Engineer: The surface this binder covers is a patch of helices and loops on a MaoC-like domain-containing protein from Actinomycetes. The binder is a 68-residue minibinder that meets it with two helices.

The target sequence is: MTAAAPGETSSTPPVEVTQPLIDGLVGLGGYTHPLFNPGPREWAEGARAPMPGQGILLLMGGLVEQSGLLDHAIALVELREVRFRKMVKAGTTLHVELTPGESRETSGGKVIQHYRWVAVDGAGDHVVEATALMLVRPA

The starting binder is: NNGKRMPRDEFYRRFDRLHQRLKALFRQYAEALARRGGAAEAARLLAEQQQVRRDMEALYQEYVASQQ

Modelled complex:
């Protein structure tokens, strides 16, 4: 069993969400909604696209991978109960808090490990909350 | 700045042309993604979108600088 101990929370290093990052994800994801494509009046007042919620989920996965916290993981299988709590704009600093929960063996001899994934901003506010089910290697 | 103020209406008109070009590029990008064998065209169109976004930022910086 390579699952982390239940209940202990680990944290990733932080990353800054920049406007070029947001704009890249808006383009790559094909977002055309006015929220993500503000018009000239909004731009004249300094407005820019906020980070799409799904973009935060993508960033959370990258932060956790780069931190080494899920080096034993094979695949993300499921995200449950995803909540988007707060709008993220450029300049926001985010990190991920990861809390292991239940685990179970699969019929194939691998393990499904539950994690609570929480993206947290520089003020300590939860931005995105989710339960991630990860397929992991046994010890 | 070069001593020339950009009127707000000029900023709106120039920005709107870029914004309309961006919308057209997204439509073409979405069509390319849906087409069998369209991946190379979609990548090209995404790069064009990003250039238009840089042009929008440059226009904004020109506008702001001209207000001094």
């Amino acid at each position: 069993m390579t699952a982390a101990a239940p209940g202990e929370t680990s944290s990733t290093p932080p990353v800054e969400v920049t406007q070029p990052l947001i704009d890249g994800l808006v383009g790559l994801g094909g977002y055309t909604h006015p929220l993500f494509n503000p018009g000239p009046r909004e731009w004249a007042e300094g407005a820019r696209a906020p980070m799409p919620g799904q973009g935060i989920l993508l960033l959370m996965g990258g932060l956790v991978e780069q931190s080494g916290l899920l080096d034993h993981a094979i695949a993300l299988v499921e995200l449950r109960e995803v909540r988007f709590r707060k709008m993220v704009k450029a300049g926001t600093t985010l990190h991920v808090e990861l809390t292991p929960g239940e685990s179970r063996e699969t019929s194939g001899g691998k393990v499904i490990q539950h994690y609570r994934w929480v993206a947290v901003d520089g003020a300590g506010d939860h931005v995105v909350e989710a339960t991630a089910l990860m397929l992991v290697r046994p010890a | 700045n070069n001593g020339k103020r950009m009127p707000r209406d000029e900023f709106y008109r120039r920005f709107d042309r870029l914004h309309q070009r961006l919308k057209a590029l997204f439509r073409q990008y979405a069509e390319a993604l849906a087409r069998r064998g369209g991946a190379a065209e979609a990548a090209r169109l995404l790069a064009e979108q990003q250039q238009v976004r840089r042009d929008m930022e440059a226009l904004y910086q020109e506008y702001v600088a001209s207000q001094q």

What does that patch offer?

Analyst: The target's P40, W43 and A44 make a nonpolar stretch, with the charged R41, E45 and R48 nearby. A loop around N37 exposes backbone groups, and another helix presents D23, G27 and L28. All structures and effects on binding here are computed, not measured. Each round makes one change to the parent sequence, meaning the best design so far.

Engineer: The first round changes F to L at position 11, where the binder's ring rests against the target's P40, W43 and A44. Should that be avoided?

Analyst: Yes, predicted binding drops, and F11 stays. The variant has no reliable placement on the target, so its contacts are unknown. Leucine may be too small to cover what the ring covers.

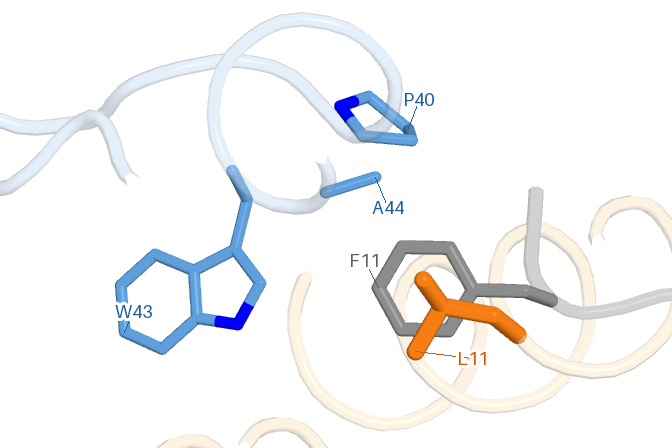
F to L at binder position 11 beside target P40, W43 and A44, with the old side chain gray, the new one orange and target residues blue. In every panel, a dashed line is a polar contact in that particular model; the text follows the consensus of the predictions, so the two can differ.

Engineer: Binder F15 lies against the target's G39, P40 and W43. Does binding rise after F to M at position 15?

Analyst: Yes, it is predicted to rise, and M15 enters the parent sequence. Methionine keeps the target's P40 and W43 but gives up G39, while binder F11 loses touch with P40. Those losses don't explain a gain, though a flexible chain may fit here more easily than a rigid ring.

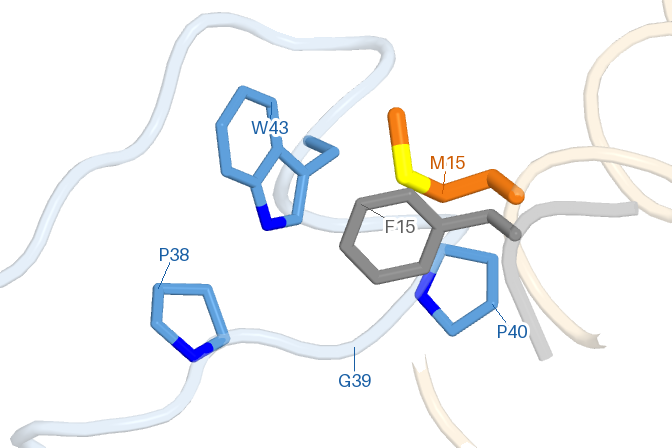
F to M at binder position 15, with target P38, G39, P40 and W43.

Engineer: Binder M56 touches the target's W43. Does M to G at position 56 tend to improve or spoil binding?

Analyst: It is expected to spoil it badly, so M56 stays. No dependable bound structure emerges. Glycine removes the side chain that meets the tryptophan and also tends to loosen helices, and either could matter.

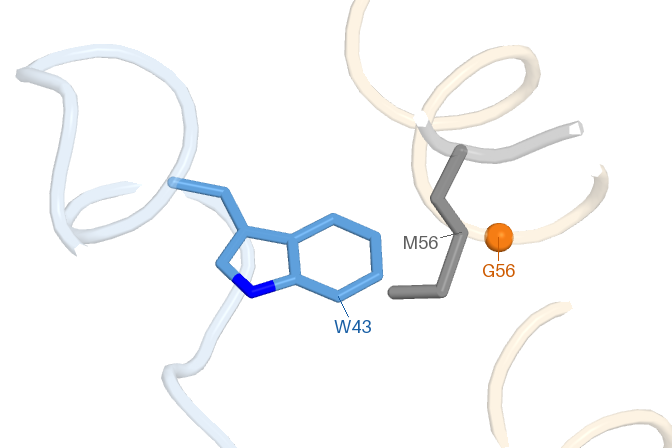
M to G at binder position 56, with target W43.

Engineer: Binder R53 sits against the target's D23. Should R to W at position 53 be avoided?

Analyst: Yes, computed binding drops sharply, and R53 is kept. Where the variant would sit is uncertain. A bulky, neutral ring is probably a poor substitute for a flexible, positive chain beside an aspartate.

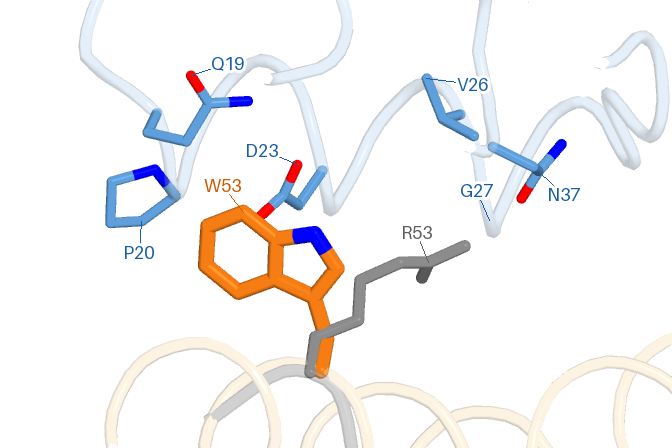
R to W at binder position 53, overlaid on the parent sequence's pose, with target residues including D23, V26, G27 and N37.

Engineer: In the current parent sequence, H19 hydrogen-bonds to the backbone of the target's P38. Does binding rise after H to Y at position 19?

Analyst: Yes, it rises in the prediction, and Y19 is carried forward with M15. Tyrosine bonds to the backbone of the target's N37 instead and lies against N37, G39 and P40. Its longer reach seems to let it both cover the loop and anchor to it.

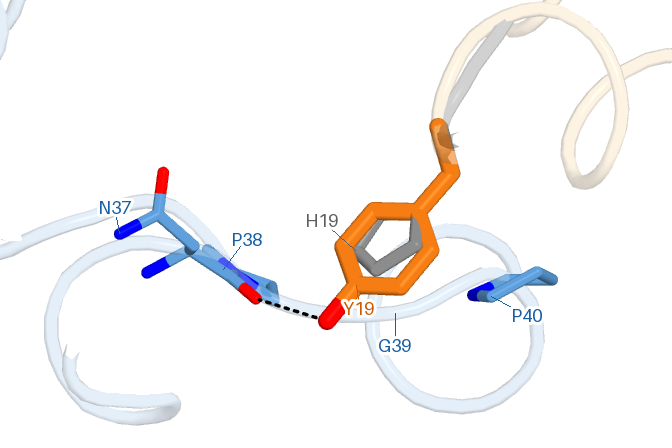
H to Y at binder position 19, with target N37, P38, G39 and P40.

Engineer: Binder D9 has no lasting contact with the target. Does D to E at position 9 help or hurt?

Analyst: It seems to do neither to predicted binding, so D9 remains. Glutamate finds no steady partner either, which probably explains the tie. Binder D16 comes against the target's P40, without evident benefit.

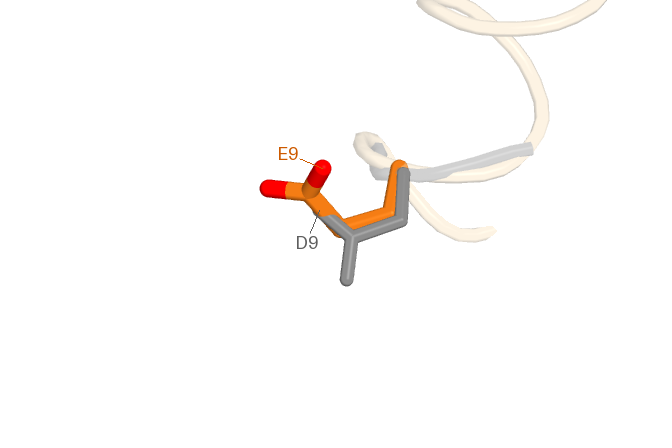
D to E at binder position 9, with no target residue near enough to draw.

Engineer: Binder Y19 has its bond to the target's N37 backbone and touches N37, G39 and P40. Is Y to F at position 19 one to avoid?

Analyst: Yes, modelled binding drops, so Y19 stays. Phenylalanine still meets the target's N37 and G39, but the hydrogen bond and the P40 contact go. Binder Q50 also loses a bond to the backbone of target D23. Since the two side chains differ only by a hydroxyl, that group likely helps seat the ring on the loop.

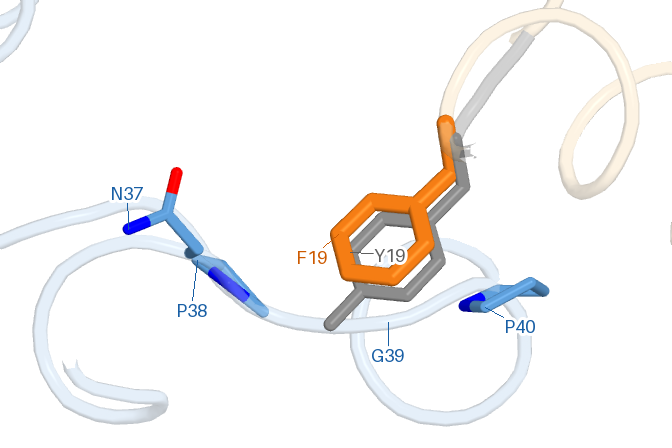
Y to F at binder position 19, with target N37, P38, G39 and P40.

Engineer: Tell me whether binding rises after M to T at position 56, replacing the binder methionine that leans on the target's W43.

Analyst: No, it is predicted to fall steeply, and the parent sequence stands. The complex is too uncertain to read contacts from. Threonine is short and branches near the backbone, so it may both miss the tryptophan and suit the helix poorly.

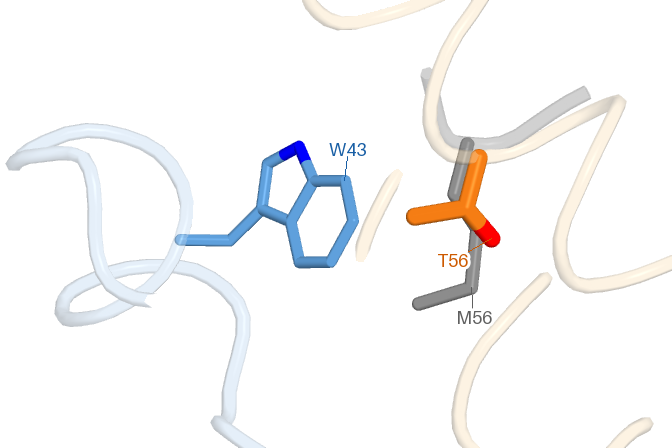
M to T at binder position 56, with target W43.

Engineer: Binder R8 only grazes the target's A44. Does R to I at position 8 tend to improve or spoil binding?

Analyst: Neither, by the prediction, and R8 is retained. Isoleucine grazes the same alanine, and binder D16 again meets target P40. Position 8 apparently contributes little in this parent sequence.

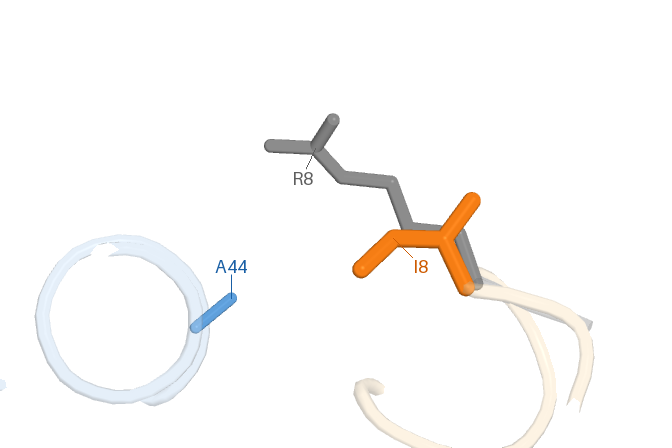
R to I at binder position 8, with target A44.

Engineer: Binder L46 nestles against the target's G27 and L28. Should L to H at position 46 be avoided?

Analyst: Yes, expected binding drops, so L46 stays. Histidine keeps both contacts and adds the target's G24. Elsewhere, binder R8 forms a salt bridge with target E45, and binder Y12 reaches target A44. The added contacts don't account for the decline, but a polar ring may suit this nonpolar spot less well than leucine.

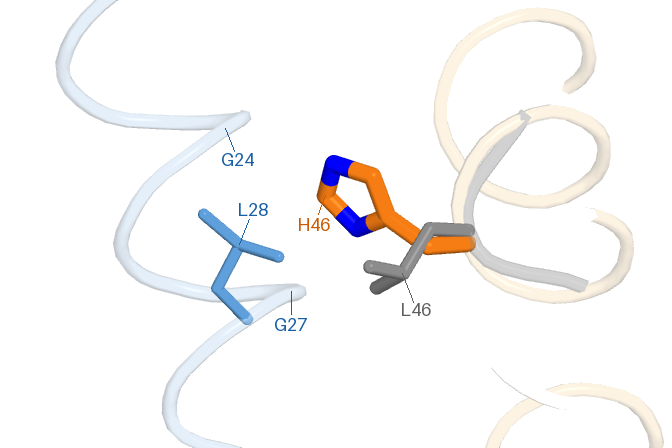
L to H at binder position 46, with target G24, G27 and L28.

Engineer: Binder E57 makes a salt bridge with the target's R48. Does binding rise after E to W at position 57?

Analyst: No, computed binding falls a long way, and E57 is kept. The variant settles into no trustworthy arrangement. Tryptophan cannot supply the negative charge that pairs with arginine, and its bulk may add to the cost.

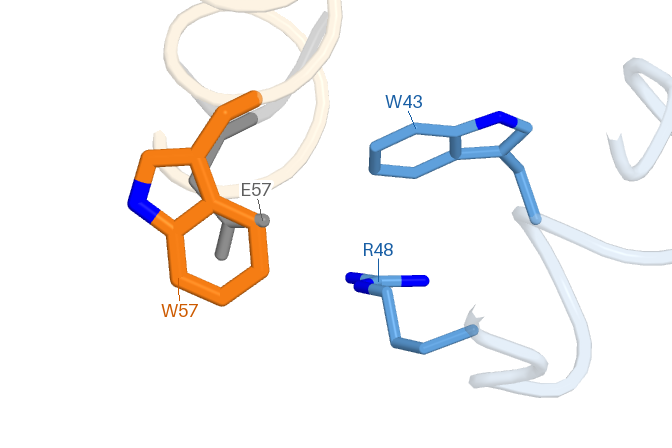
E to W at binder position 57, with target W43 and R48.

Engineer: Binder Y12 rests on the target's P40 and R41. Is Y to W at position 12 likely to improve or spoil binding?

Analyst: It is predicted to spoil it severely, so the change is dropped. Tryptophan keeps the target's R41 but loses P40. Binder D16 and Y29 gain contacts with target P40 and G30 respectively, and binder R53 hydrogen-bonds to target N37, yet these don't compensate. Perhaps the larger ring fits poorly here.

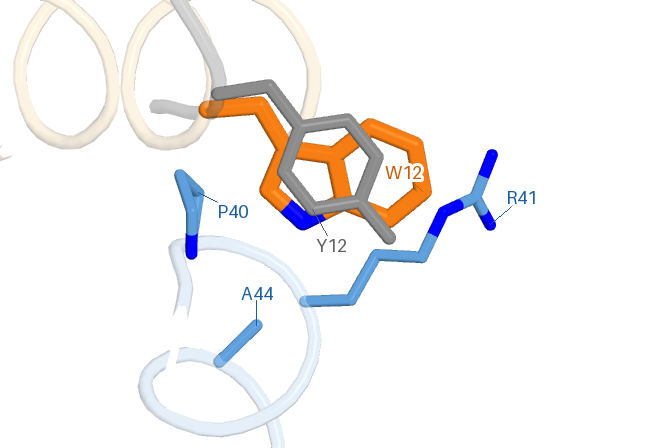
Y to W at binder position 12, with target P40, R41 and A44.

Engineer: What about M to L at position 56, where the binder's methionine meets the target's W43? Should it be avoided?

Analyst: Yes, predicted binding drops heavily, with no reliable docking, and M56 stays. Leucine is nonpolar and favors helices, so those traits alone seem insufficient. Together with glycine and threonine, it suggests that reaching the tryptophan takes methionine's long, unbranched shape, or perhaps its sulfur.

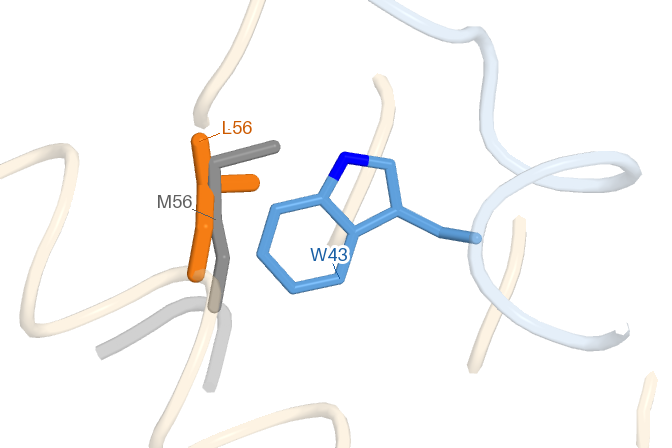
M to L at binder position 56, with target W43.

Engineer: Does binding rise after L to K at position 46, replacing the binder leucine on the target's G27 and L28?

Analyst: No, it falls sharply in the prediction, and L46 remains. No clear bound arrangement is available to inspect. A charge probably costs even more than histidine's polarity when shielded from water against this surface.

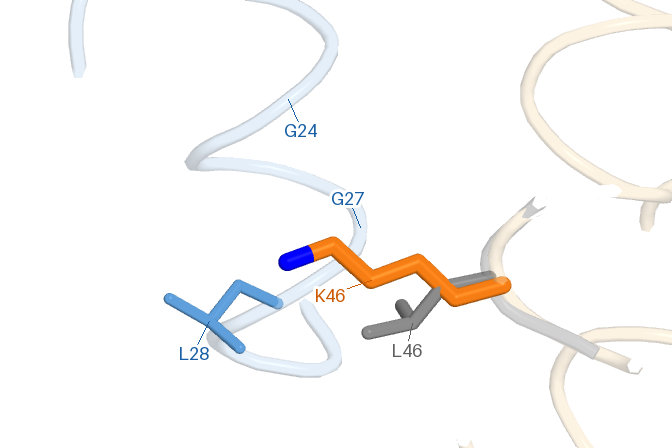
L to K at binder position 46, overlaid on the parent sequence's pose, with target G24, G27 and L28.

Engineer: This round changes Y to I at position 12, where the binder's tyrosine touches the target's P40 and R41. Does that tend to improve or spoil binding?

Analyst: It is predicted to improve it greatly, and I12 joins M15 and Y19 in the parent sequence. Isoleucine only brushes those two residues. Meanwhile binder R8 forms a salt bridge with target E45, binder D16 meets target P40, and binder Y19 adds target P38. Given the tryptophan result, a smaller side chain may let the helix settle better. The R8 and D16 contacts also appear in variants that bring no gain, so neither alone explains this one.

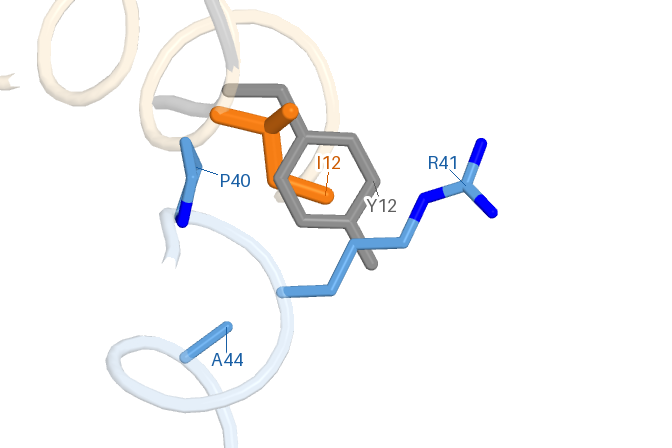
Y to I at binder position 12, with target P40, R41 and A44.

Engineer: Binder D9 still lacks a steady partner on the target. In this new parent sequence, should D to E at position 9 be avoided?

Analyst: Not necessarily; the predicted effect is neutral, and D9 stays. Glutamate now forms a salt bridge with the target's R41, and binder I12 sits more firmly on target P40 and R41. Such a bridge may earn little because both charges are already well served by water.

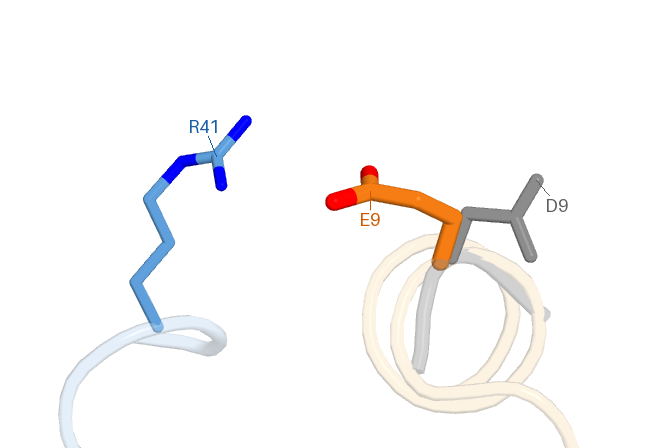
D to E at binder position 9, with target R41.

Engineer: Binder Q50 lightly touches the target's D23, G24 and G27. Does binding rise after Q to L at position 50?

Analyst: No, modelled binding stays about flat, so Q50 is kept. Leucine skims only D23 and G24 on the target. Neither side chain seems engaged enough to matter much.

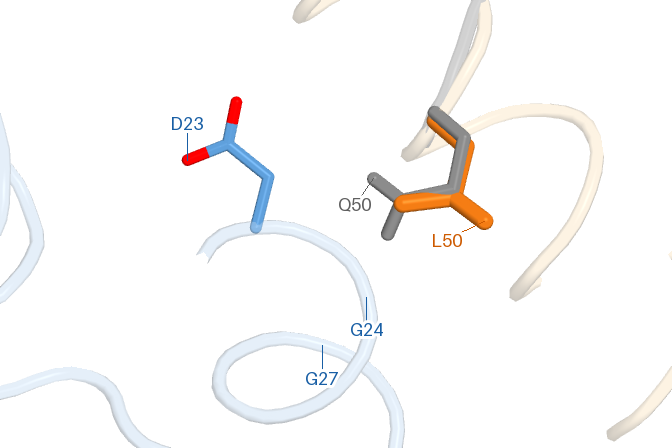
Q to L at binder position 50, with target D23, G24 and G27.

Engineer: Binder M15 fits against the target's P40 and W43. Does M to Y at position 15 help or hurt?

Analyst: It is expected to hurt binding badly, and M15 stays. The variant can't be placed with confidence. Since phenylalanine also trails methionine, the space may be tight for a ring, and tighter still for one bearing a hydroxyl.

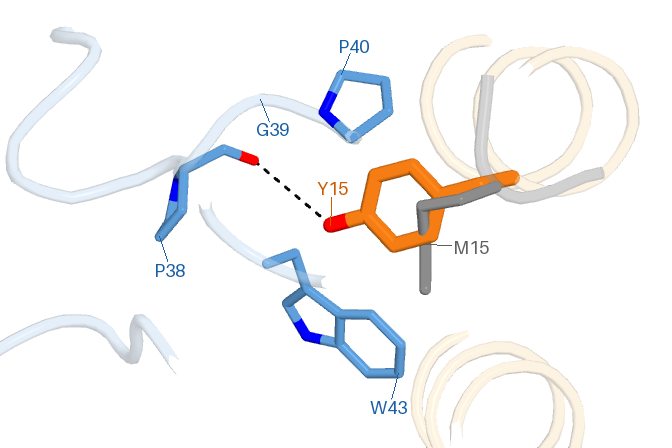
M to Y at binder position 15, with target P38, G39, P40 and W43.

Engineer: Binder R53 now lies against the target's D23 and hydrogen-bonds to its N37. Should R to A at position 53 be avoided?

Analyst: Yes, predicted binding drops steeply, so R53 remains. Alanine holds no lasting contact, and binder Y19 loses the target's P38. With tryptophan also faring poorly, the position probably needs arginine's combination of reach and a polar tip.

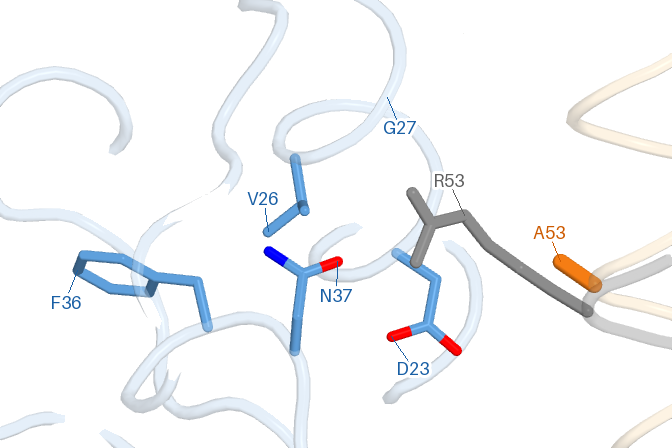
R to A at binder position 53, with target D23, V26, G27, F36 and N37.

Engineer: Which design comes out best overall?

Analyst: The one combining Y to I at position 12, F to M at position 15 and H to Y at position 19. It is predicted to bind far better than the start, and its interface is modelled with confidence.

Its sequence is: NNGKRMPRDEFIRRMDRLYQRLKALFRQYAEALARRGGAAEAARLLAEQQQVRRDMEALYQEYVASQQ

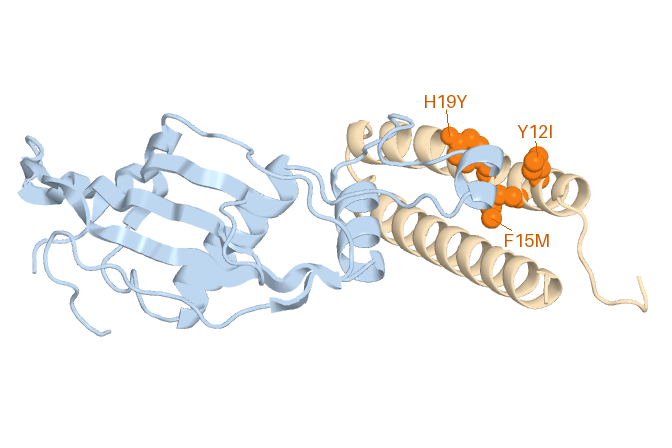
The whole final complex, with the target pale blue, the binder pale orange and the side chains that differ from the start as orange spheres.

Engineer: So what does this target want from a binder?

Analyst: On the binder's first helix, the predictions favor phenylalanine at 11 against the target's W43 and A44, flexible methionine at 15 against its P40 and W43, and tyrosine at 19 bonding to its N37 backbone. Position 12 does better with compact isoleucine than with a large ring.

On the second helix, they favor nonpolar leucine at 46 on the target's G27 and L28, arginine at 53 reaching its D23 and N37, methionine at 56 on its W43, and glutamate at 57 paired with its R48. Binder D16, F26, Y29 and Y60 also make contact, though no round tests them, while the changes tried at 8, 9 and 50 make little difference.

The predictions argue against rings at binder positions 12 and 15, shrinking 11 to leucine, removing the hydroxyl at 19, putting polarity or charge at 46, and every replacement tried at 53, 56 and 57. They favor side chains whose shape and chemistry match each spot, and extra contacts alone are no assurance of better predicted binding.